Designing an antibody Fv against a Paenibacillus barstar domain-containing protein

Target, a barstar (barnase inhibitor) domain-containing protein from Paenibacillus: MLSNIKELFGDLDFFSKQVAEADLSTIMFEKYDFSKGYMAIDTIFTKCDQFLNLKEAFAAIFCKELHDMHEWDISTQHSPDDLQWIKAIKEIWIPENYLKFEGIQLEFVDVNNFIKKVEYDLESLNVTKTAANNFFMKITENPEVIRLKKGHVYDKFFCQNNDYYFIYEWGIYA

Starting Fv (each chain numbered sequentially, with H: marking heavy-chain residues, L: light-chain residues and no prefix the target's): VH: QVQLQESGPGLVKPSQTLSLTCSFSGFSLTSSRSIVGWIRQPSGKGLEWLAHITNNDEKDYNPSLKSRLTISKDTSKNQVSLKITSVTAADTAVYFCARSIIGDKPDSDWGQGTLVTVSS VL: DIQMTQSTSSLSASVGDRVTITCRASQDIRNYLSWYQQKPGKAVKLLIYYASNLASGVPSRFSGSGSGTDYTLTISSLQQEDFATYFCLQILDLPLTFGQGTKLEIK

Structure prediction before any mutation:
């Protein structure tokens, strides 16, 4: 898992094209979002069997995130299939979100430490395991976990278990 | 580029309902990345947080005004609205909407504000 | 509710001065504090988040420090454009609460 993600960030021409070519109309995503005050958890799940490989899935999840933020539309004003769109992903979105400032982390995370963080984050939001049972079952089912980014009040993980690829993103609003 | 703009009635009579709209561009409330809230400032006074709303339609209100406040959103129009019932002269203020974002580089974007005067 | 106090309501300074503005919380807010700049007729601008981190596009002459209940905004060398009102905001708990503001005026 880690080496494949490192290769994507090592070949931004390939990665940005994979992101732009993702067809969101044919891919099913599940979202589990929790918030309280200025704290939030944002997650995106997609079944492994929809993809040929991890690189395709990672690019599709990244495309889904960018589409949901709509900041994408303002910076490019073009369709996802446009060559200017691919250039914007490569030269603006990937650098701004992953490479600049503190940069990308790309490190394995101990599964037990990840699960403890998830439990702590849910407890801080007053979300019980019972109230979030389906989410908790999916996220803790023996995942391989990579930290993508860490900030002062921010963590983002990319994860894989037998059934799902998923993002777990936690943070505090400004 | 993120932009927010408040619109309101300018003048409202005591006991009426004040309706405010925040129209925004450059982001959407379709994910937990952004939260939109309302803040007001009476002339020569400090700022007071009123309410906020999330992508999941989760709402929080200032307890001191909660019974009079209603926040709502229209995601298809990129708008957030605030209603304040039973207004008095104490509700005269400049009203701001603001977006707050989550991330490794969090940020906050405010509108320029709209003045609302409560007068008979 | 968490009360935020900026004990100085106005402060006079000259261009080039080092300026400090303080904010005190009624309880430990664990660095969940932001600093904002307000100028008449302009959108409010975020300066500092999480007590000490510089927001995007903010000049490096601005800095934040503190912990627990006591927080400080510092402008290392005041510029003409820095004359404004500055306020803190705690985001640890609801309701969100602002300091009263400190107006920075030209001497």
């Amino acid at each position: 898992m880690l080496s494949n993600i490192k290769e994507l960030f090592g070949d931004l021409d390939f990665f940005s094209k994979q992101v732009a070519e993702a067809d969101l109309s044919t891919i099913m995503f599940e979202k589990y979002d929790f918030s309280k005050g200025y704290m939030a958890i944002d997650t995106i799940f997609t079944k492994c069997d929809q993809f040929l490989n991890l690189k395709e899935a990672f690019a599709a999840i990244f495309c889904k995130e960018l589409h949901d933020m709509h900041e994408w539309d303002i910076s490019t004003q073009h369709s996802p299939d446009d060559l200017q769109w691919i250039k914007a992903i490569k030269e603006i979105w990937i650098p701004e979100n992953y490479l600049k400032f503190e940069g990308i982390q790309l490190e394995f995370v101990d599964v037990n430490n990840f699960i403890k963080k998830v439990e702590y984050d849910l407890e801080s939001l007053n979300v019980t395991k019972t109230a979030a049972n389906n989410f908790f079952m999916k996220i803790t089912e023996n995942p391989e976990v990579i930290r993508l980014k860490k900030g002062h009040v921010y963590d983002k993980f990319f994860c894989q278990n037998n059934d799902y690829y998923f993002i777990y993103e936690w943070g505090i609003y400004a | 580029q993120v932009q927010l703009q408040e619109s309101g009635p300018g003048l409202v009579k005591p006991s009426q309902t004040l309706s405010l709209t925040c129209s925004f561009s450059g982001f959407s409330l379709t994910s937990s990345r952004s939260i939109v809230g309302w803040i007001r400032q009476p002339s020569g006074k400090g700022l007071e947080w009123l309410a906020h709303i999330t992508n999941n339609d989760e709402k929080d209100y200032n307890p001191s005004l909660k019974s009079r406040l209603t926040i709502s959103k229209d995601t298809s129009k990129n708008q957030v609205s605030l209603k304040i019932t039973s207004v008095t002269a104490a509700d005269t203020a400049v009203y701001f909407c603001a977006r707050s974002i989550i991330g490794d580089k969090p940020d906050s974007d405010w509108g320029q504000g709209t003045l609302v005067t409560v007068s008979s | 509710d968490i009360q935020m106090t900026q004990s100085t309501s106005s402060l006079s300074a000259s261009v080039g001065d080092r300026v400090t503005i303080t904010c005190r919380a009624s309880q430990d807010i664990r660095n969940y504090l932001s600093w904002y700049q307000q100028k008449p007729g302009k959108a409010v601008k975020l300066l500092i988040y999480y007590a000490s981190n510089l927001a995007s596009g903010v000049p490096s002459r601005f800095s934040g420090s503190g912990s627990g209940t006591d927080y400080t905004l510092t402008i290392s060398s005041l510029q003409q454009e820095d004359f404004a009102t500055y306020f803190c905001l705690q985001i640890l708990d609801l309701p969100l609460t602002f300091g009263q503001g400190t107006k920075l005026e030209i001497k």

All structures and binding changes below were computed by structure prediction, and none was measured.

1. H:S31E/H:I101W/H:G103W gave a predicted loss against the starting design, the first incumbent. H:E31 reached H70 and H:W103 reached N97, but H:W101 lacked the main-chain hydrogen bond that isoleucine had made with A174, the target's last residue. Neighbouring contacts with Y154 and F101 also disappeared. Two tryptophans may have been too bulky for CDR-H3 to stay seated.

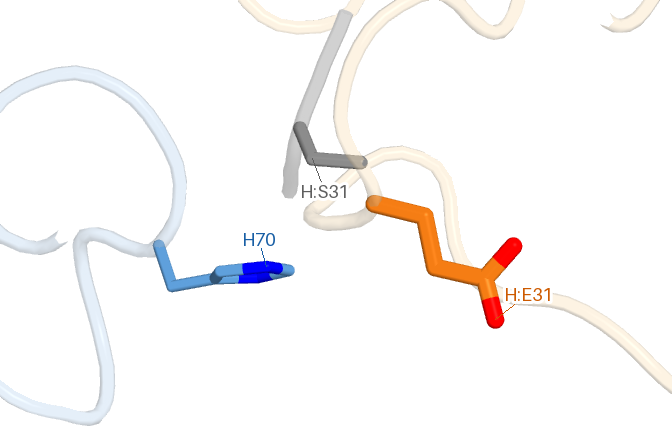
H:S31E near H70, with the old binder laid onto the new pose (old side chain gray, new one orange, target residues blue). In every panel, a dashed line is a polar contact in that particular model; the text follows the consensus of the predictions, so the two can differ.

2. H:F27G/H:H52L/H:S100D was predicted to weaken binding greatly. In the incumbent, H:H52 lay against G37 and Y38, H:S100 lay against Y38 and Y173, and H:F27 had no consistent target contact. The candidate could not be placed reliably, so its contacts offered no explanation. Burying a charge beside two tyrosines was one possible cost.

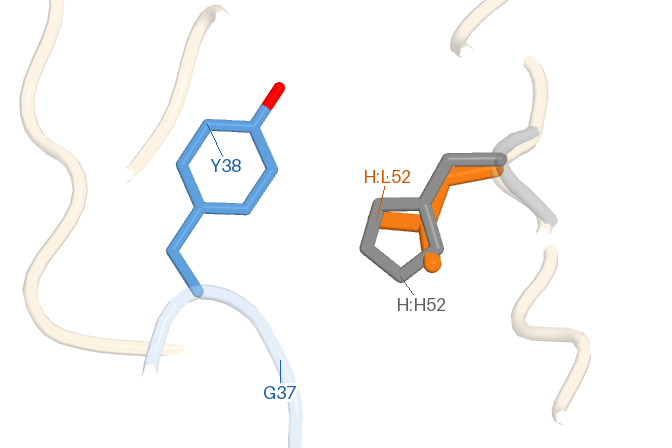
H:H52L near G37 and Y38, with the candidate laid onto the earlier pose.

3. With H:D104P/L:L92Y, predicted affinity rose, and this candidate became the incumbent. In CDR-H3, proline gave up aspartate's salt bridge to K149 but still rested against K149 and Y154, and added F101. In CDR-L3, where leucine had made no lasting contact, tyrosine met K36 and M39 and formed hydrogen bonds with K36 and, backbone to backbone, G37. The pose shifted, and H:R33 gained a salt bridge to E169. Either edit could have driven the gain.

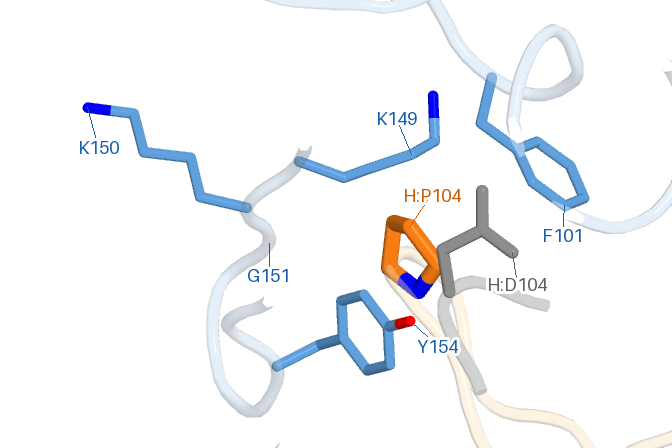
H:D104P with F101, K149 and Y154.

4. H:T30Y/H:I35F/H:D107V brought a large predicted loss. In CDR-H1, H:Y30 turned glancing contacts into packing against H70 and W72, while H:F35 kept isoleucine's partners, Y38 and Y173. H:V107, like aspartate, only grazed A174. However, H:I101 lost its bond to A174, H:S100 left Y38 and H:I102 left I172, suggesting that CDR-H3 had been displaced.

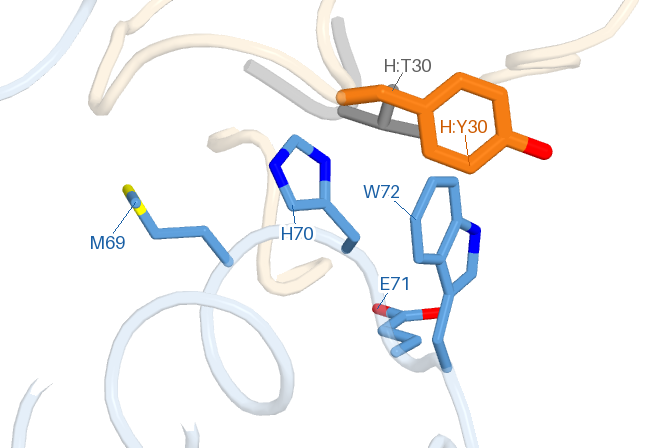
H:T30Y with M69, H70, E71 and W72.

5. Predicted affinity fell with H:I102L/H:P104D/L:Y92L, which undid both edits of candidate 3. H:L102 kept isoleucine's contacts with G171, I172 and Y173 and added Y154. H:D104 no longer lay against K149 or Y154, and L:L92 lost tyrosine's hydrogen bonds and packing. The reversions seemed the likelier cause.

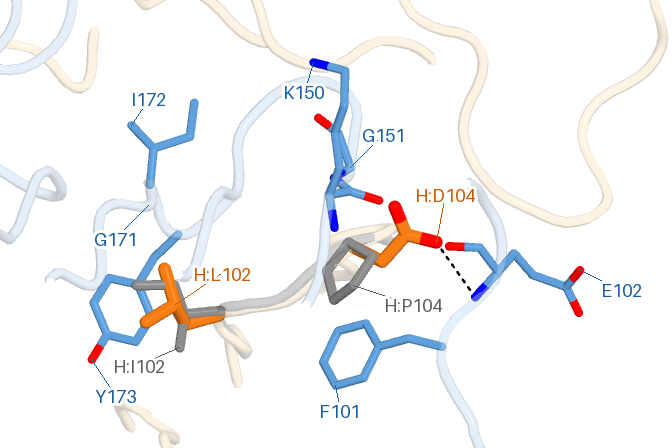
H:P104D and H:I102L with F101, E102 and G171 to Y173.

6. H:I101A/L:Y92H left predicted binding about unchanged and was not carried forward. Alanine preserved the backbone bond to A174, so that bond did not require isoleucine's side chain. Histidine only brushed tyrosine's partners K36, G37 and M39, but new salt bridges from L:D93 to K36 and H:K73 to E71 may have compensated.

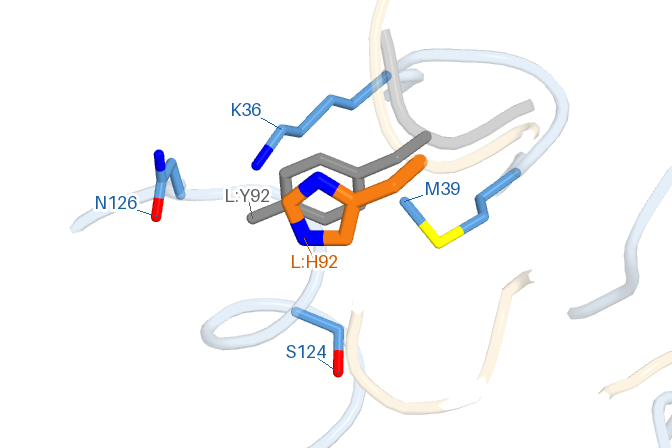
L:Y92H with K36, M39, S124 and N126.

7. H:T30S/H:I102P/L:Y92L was predicted to diminish binding sharply. Proline retained only Y173 among isoleucine's partners, and neither H:S30 nor L:L92 held on to the target. The pose moved and the H:I101 bond to A174 broke. Proline's constrained backbone may have fitted poorly right beside that bond.

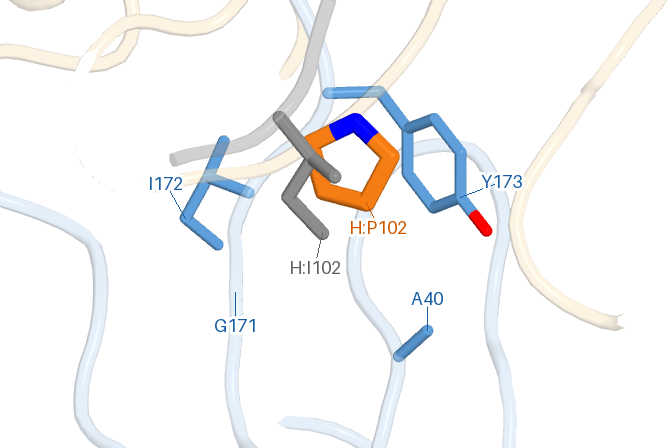
H:I102P with A40, G171, I172 and Y173.

8. H:E58K/H:K105N/L:I91T produced a predicted gain and replaced the incumbent. H:K58 in CDR-H2 came just within reach of S35, H:N105 stayed against F101, and L:T91 kept both packing and a backbone bond with Y38. Elsewhere, H:R33 settled against D42 and L:Y49 against A174, while other contacts lapsed, including that of L:Y92 with M39. The edited residues' own contacts did not explain the gain.

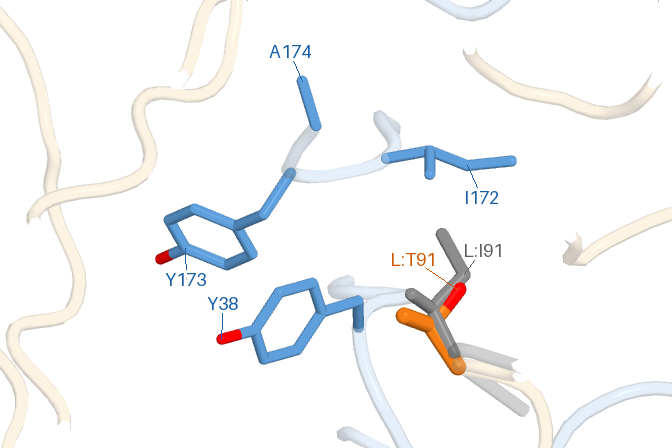
L:I91T with Y38, I172, Y173 and A174.

9. For H:S100I/H:S108R/L:Y32R, predicted affinity fell steeply. H:I100 added Y173 to serine's contact with Y38, and H:R108 formed a new hydrogen bond to the backbone of A174, but H:I101 lost its own bond there. In CDR-L1, arginine merely skimmed M39 and I172, a nonpolar surface that probably suited tyrosine's ring better than a charge.

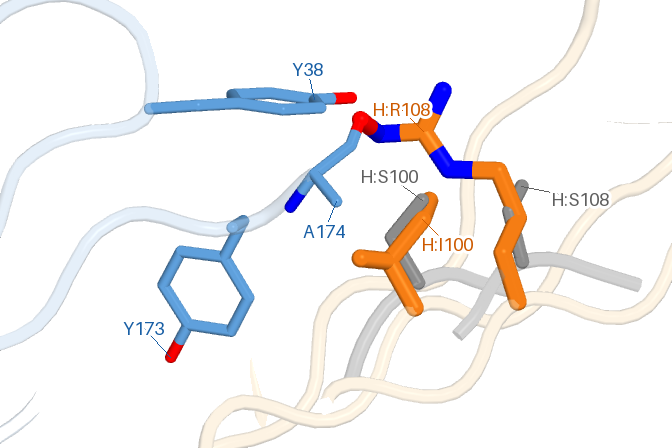
H:S100I and H:S108R with Y38, Y173 and A174.

10. H:T54E/H:I102L/L:Y92L was predicted to weaken binding. In CDR-H2, glutamate traded a faint contact with W72 for a hydrogen bond to Y173, and H:L102 again added Y154. Meanwhile, L:L92 loosened tyrosine's hold on K36, and H:R33 lost its packing against D42. The added contacts apparently did not cover the costs.

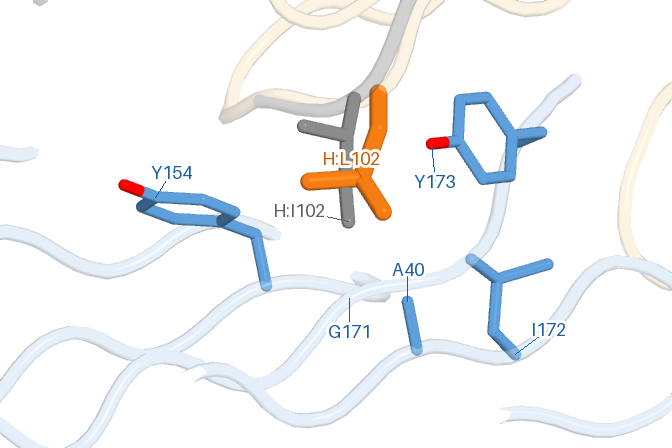
H:I102L with A40, Y154 and G171 to Y173.

11. H:G103R/H:S108A led to a predicted loss. Arginine reached F101 where glycine had only grazed Y154, and H:A108 remained marginal at A174. The H:I101 bond to A174 vanished, and H:S100 moved from Y38 to Y173. As in candidate 1, the loop may have needed glycine's small size or flexibility.

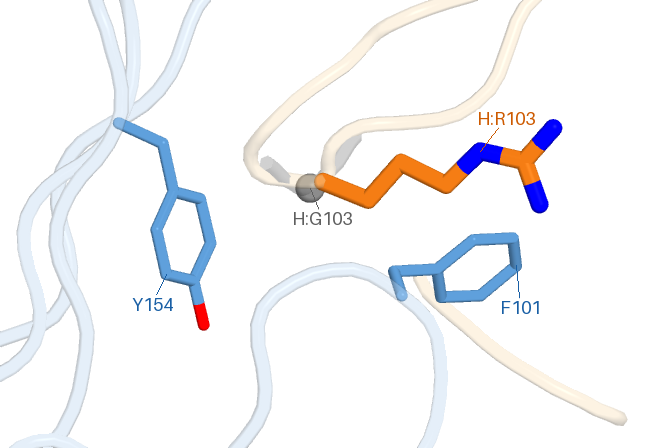
H:G103R with F101 and Y154.

12. H:T30S/H:D107E was predicted to diminish binding. Serine gained packing and a backbone hydrogen bond with H70, and glutamate stayed as peripheral to A174 as aspartate had been. Yet H:I101 again lost A174 and H:S100 lost Y38. Candidate 4 showed the same pattern, suggesting that H:D107 helped shape CDR-H3.

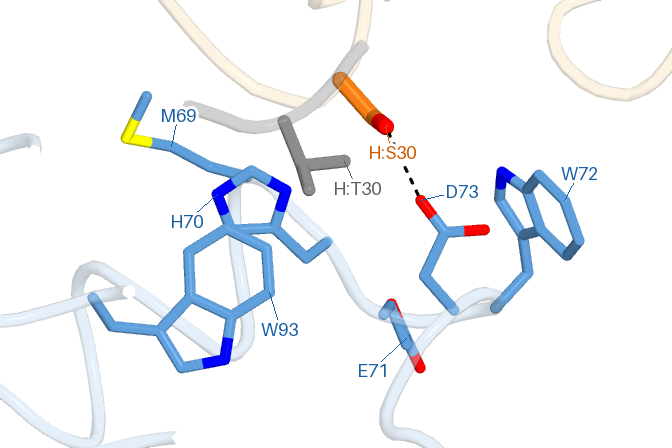
H:T30S with M69 to D73 and W93.

13. With H:S32D/H:R33I/H:S34V, predicted affinity fell. The two CDR-H1 serines had hardly engaged the target, and their replacements did no more. Arginine, however, had formed salt bridges with D42 and E169, whereas isoleucine only rested against Y173 in a shifted pose. Removing the positive charge from this acidic patch was the likeliest cost.

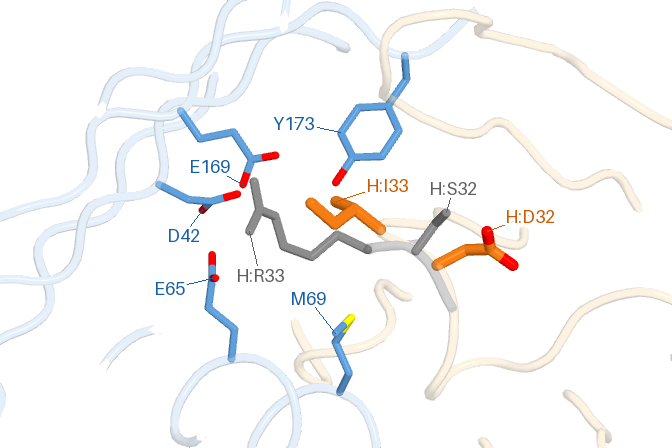
H:R33I and H:S32D with D42, M69, E169 and Y173.

14. H:T30S/H:I102F/L:Y32F was predicted to boost binding and became the incumbent. H:F102 kept G171, I172 and Y173 and extended to A40, Y154 and E169. L:F32 held M39 and I172 without tyrosine's hydroxyl, H:S30 again engaged H70, and H:R33 gained a hydrogen bond to Y173. The broad ring of H:F102 plausibly filled its site better, though no candidate isolated it.

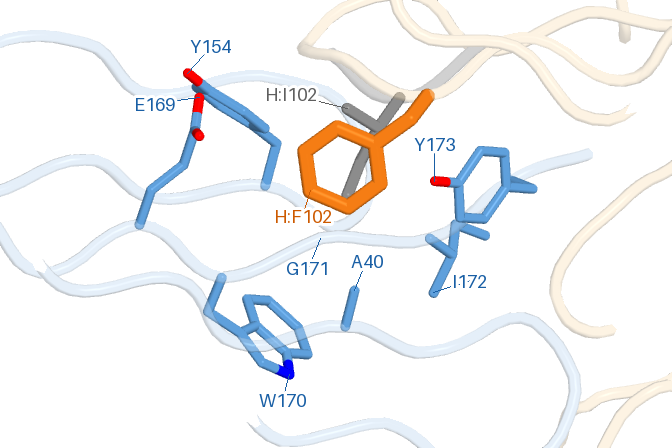
H:I102F with A40, Y154 and E169 to Y173.

15. H:S32M/H:H52L/H:F102L resulted in a predicted loss. H:M32 and H:L52, like the residues they replaced, made only light contact around M69 and Y38, respectively. H:L102 fell short of A40 and E169, and L:Y49 lost its hydrogen bond to H152. This was consistent with a preference for the larger aromatic side chain at H:102.

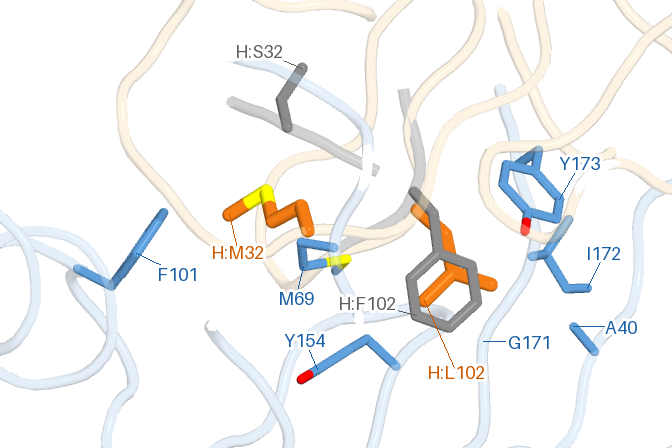
H:F102L and H:S32M with A40, M69, Y154 and G171 to Y173.

16. H:S100N/H:G103S/H:P104S was predicted to weaken binding severely. H:N100 kept Y38 and added A174, but neither new serine engaged the target. Proline's packing against F101, K149 and Y154 was gone, as was its backbone bond to H152. In the altered pose, H:I101 lost A174 and H:F102 lost Y154 and E169. The glycine-proline pair had probably set the loop's turn.

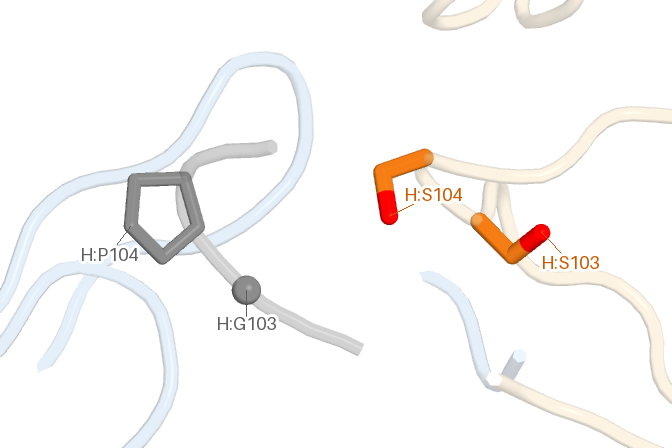
H:P104S and H:G103S, with the old binder laid onto the new pose and no target residue near enough to draw.

Candidate 14 was the best overall, with a confidently modelled interface and a large predicted gain over the start. It carried H:T30S/H:E58K/H:I102F/H:D104P/H:K105N and L:Y32F/L:I91T/L:L92Y.

Final sequence: VH: QVQLQESGPGLVKPSQTLSLTCSFSGFSLSSSRSIVGWIRQPSGKGLEWLAHITNNDKKDYNPSLKSRLTISKDTSKNQVSLKITSVTAADTAVYFCARSIFGPNPDSDWGQGTLVTVSS VL: DIQMTQSTSSLSASVGDRVTITCRASQDIRNFLSWYQQKPGKAVKLLIYYASNLASGVPSRFSGSGSGTDYTLTISSLQQEDFATYFCLQTYDLPLTFGQGTKLEIK

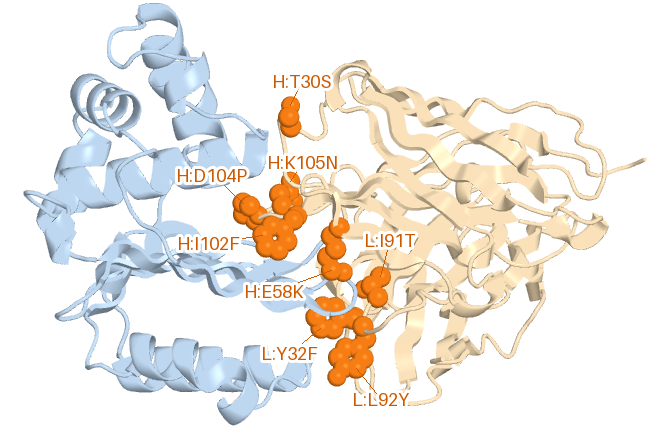
The final complex, with the target pale blue, the binder pale orange and side chains that differ from the start as orange spheres.

The predictions favored a CDR-H3 seated along the target's last residues, G171 to A174. That meant phenylalanine at H:102, glycine at H:103, and proline at H:104 against F101, K149 and Y154. The backbone bond from H:101 to A174 survived with isoleucine or alanine, and every candidate that lost it showed a predicted loss, even when it gained contacts elsewhere.

Around this loop, the predictions favored a positive charge at H:33 facing D42 and E169, an aromatic ring at L:32 against M39 and I172, and tyrosine at L:92 beside K36, with histidine apparently tolerated. Y38 was enclosed by the small or aliphatic side chains of H:I35, H:S100, L:T91 and L:L96.

They disfavored candidates that enlarged H:S100 or H:G103, replaced H:D107 or H:R33, or placed proline at H:102, arginine at L:32 or leucine at L:92. Because the edits came in groups, each of these single-position preferences remained an inference.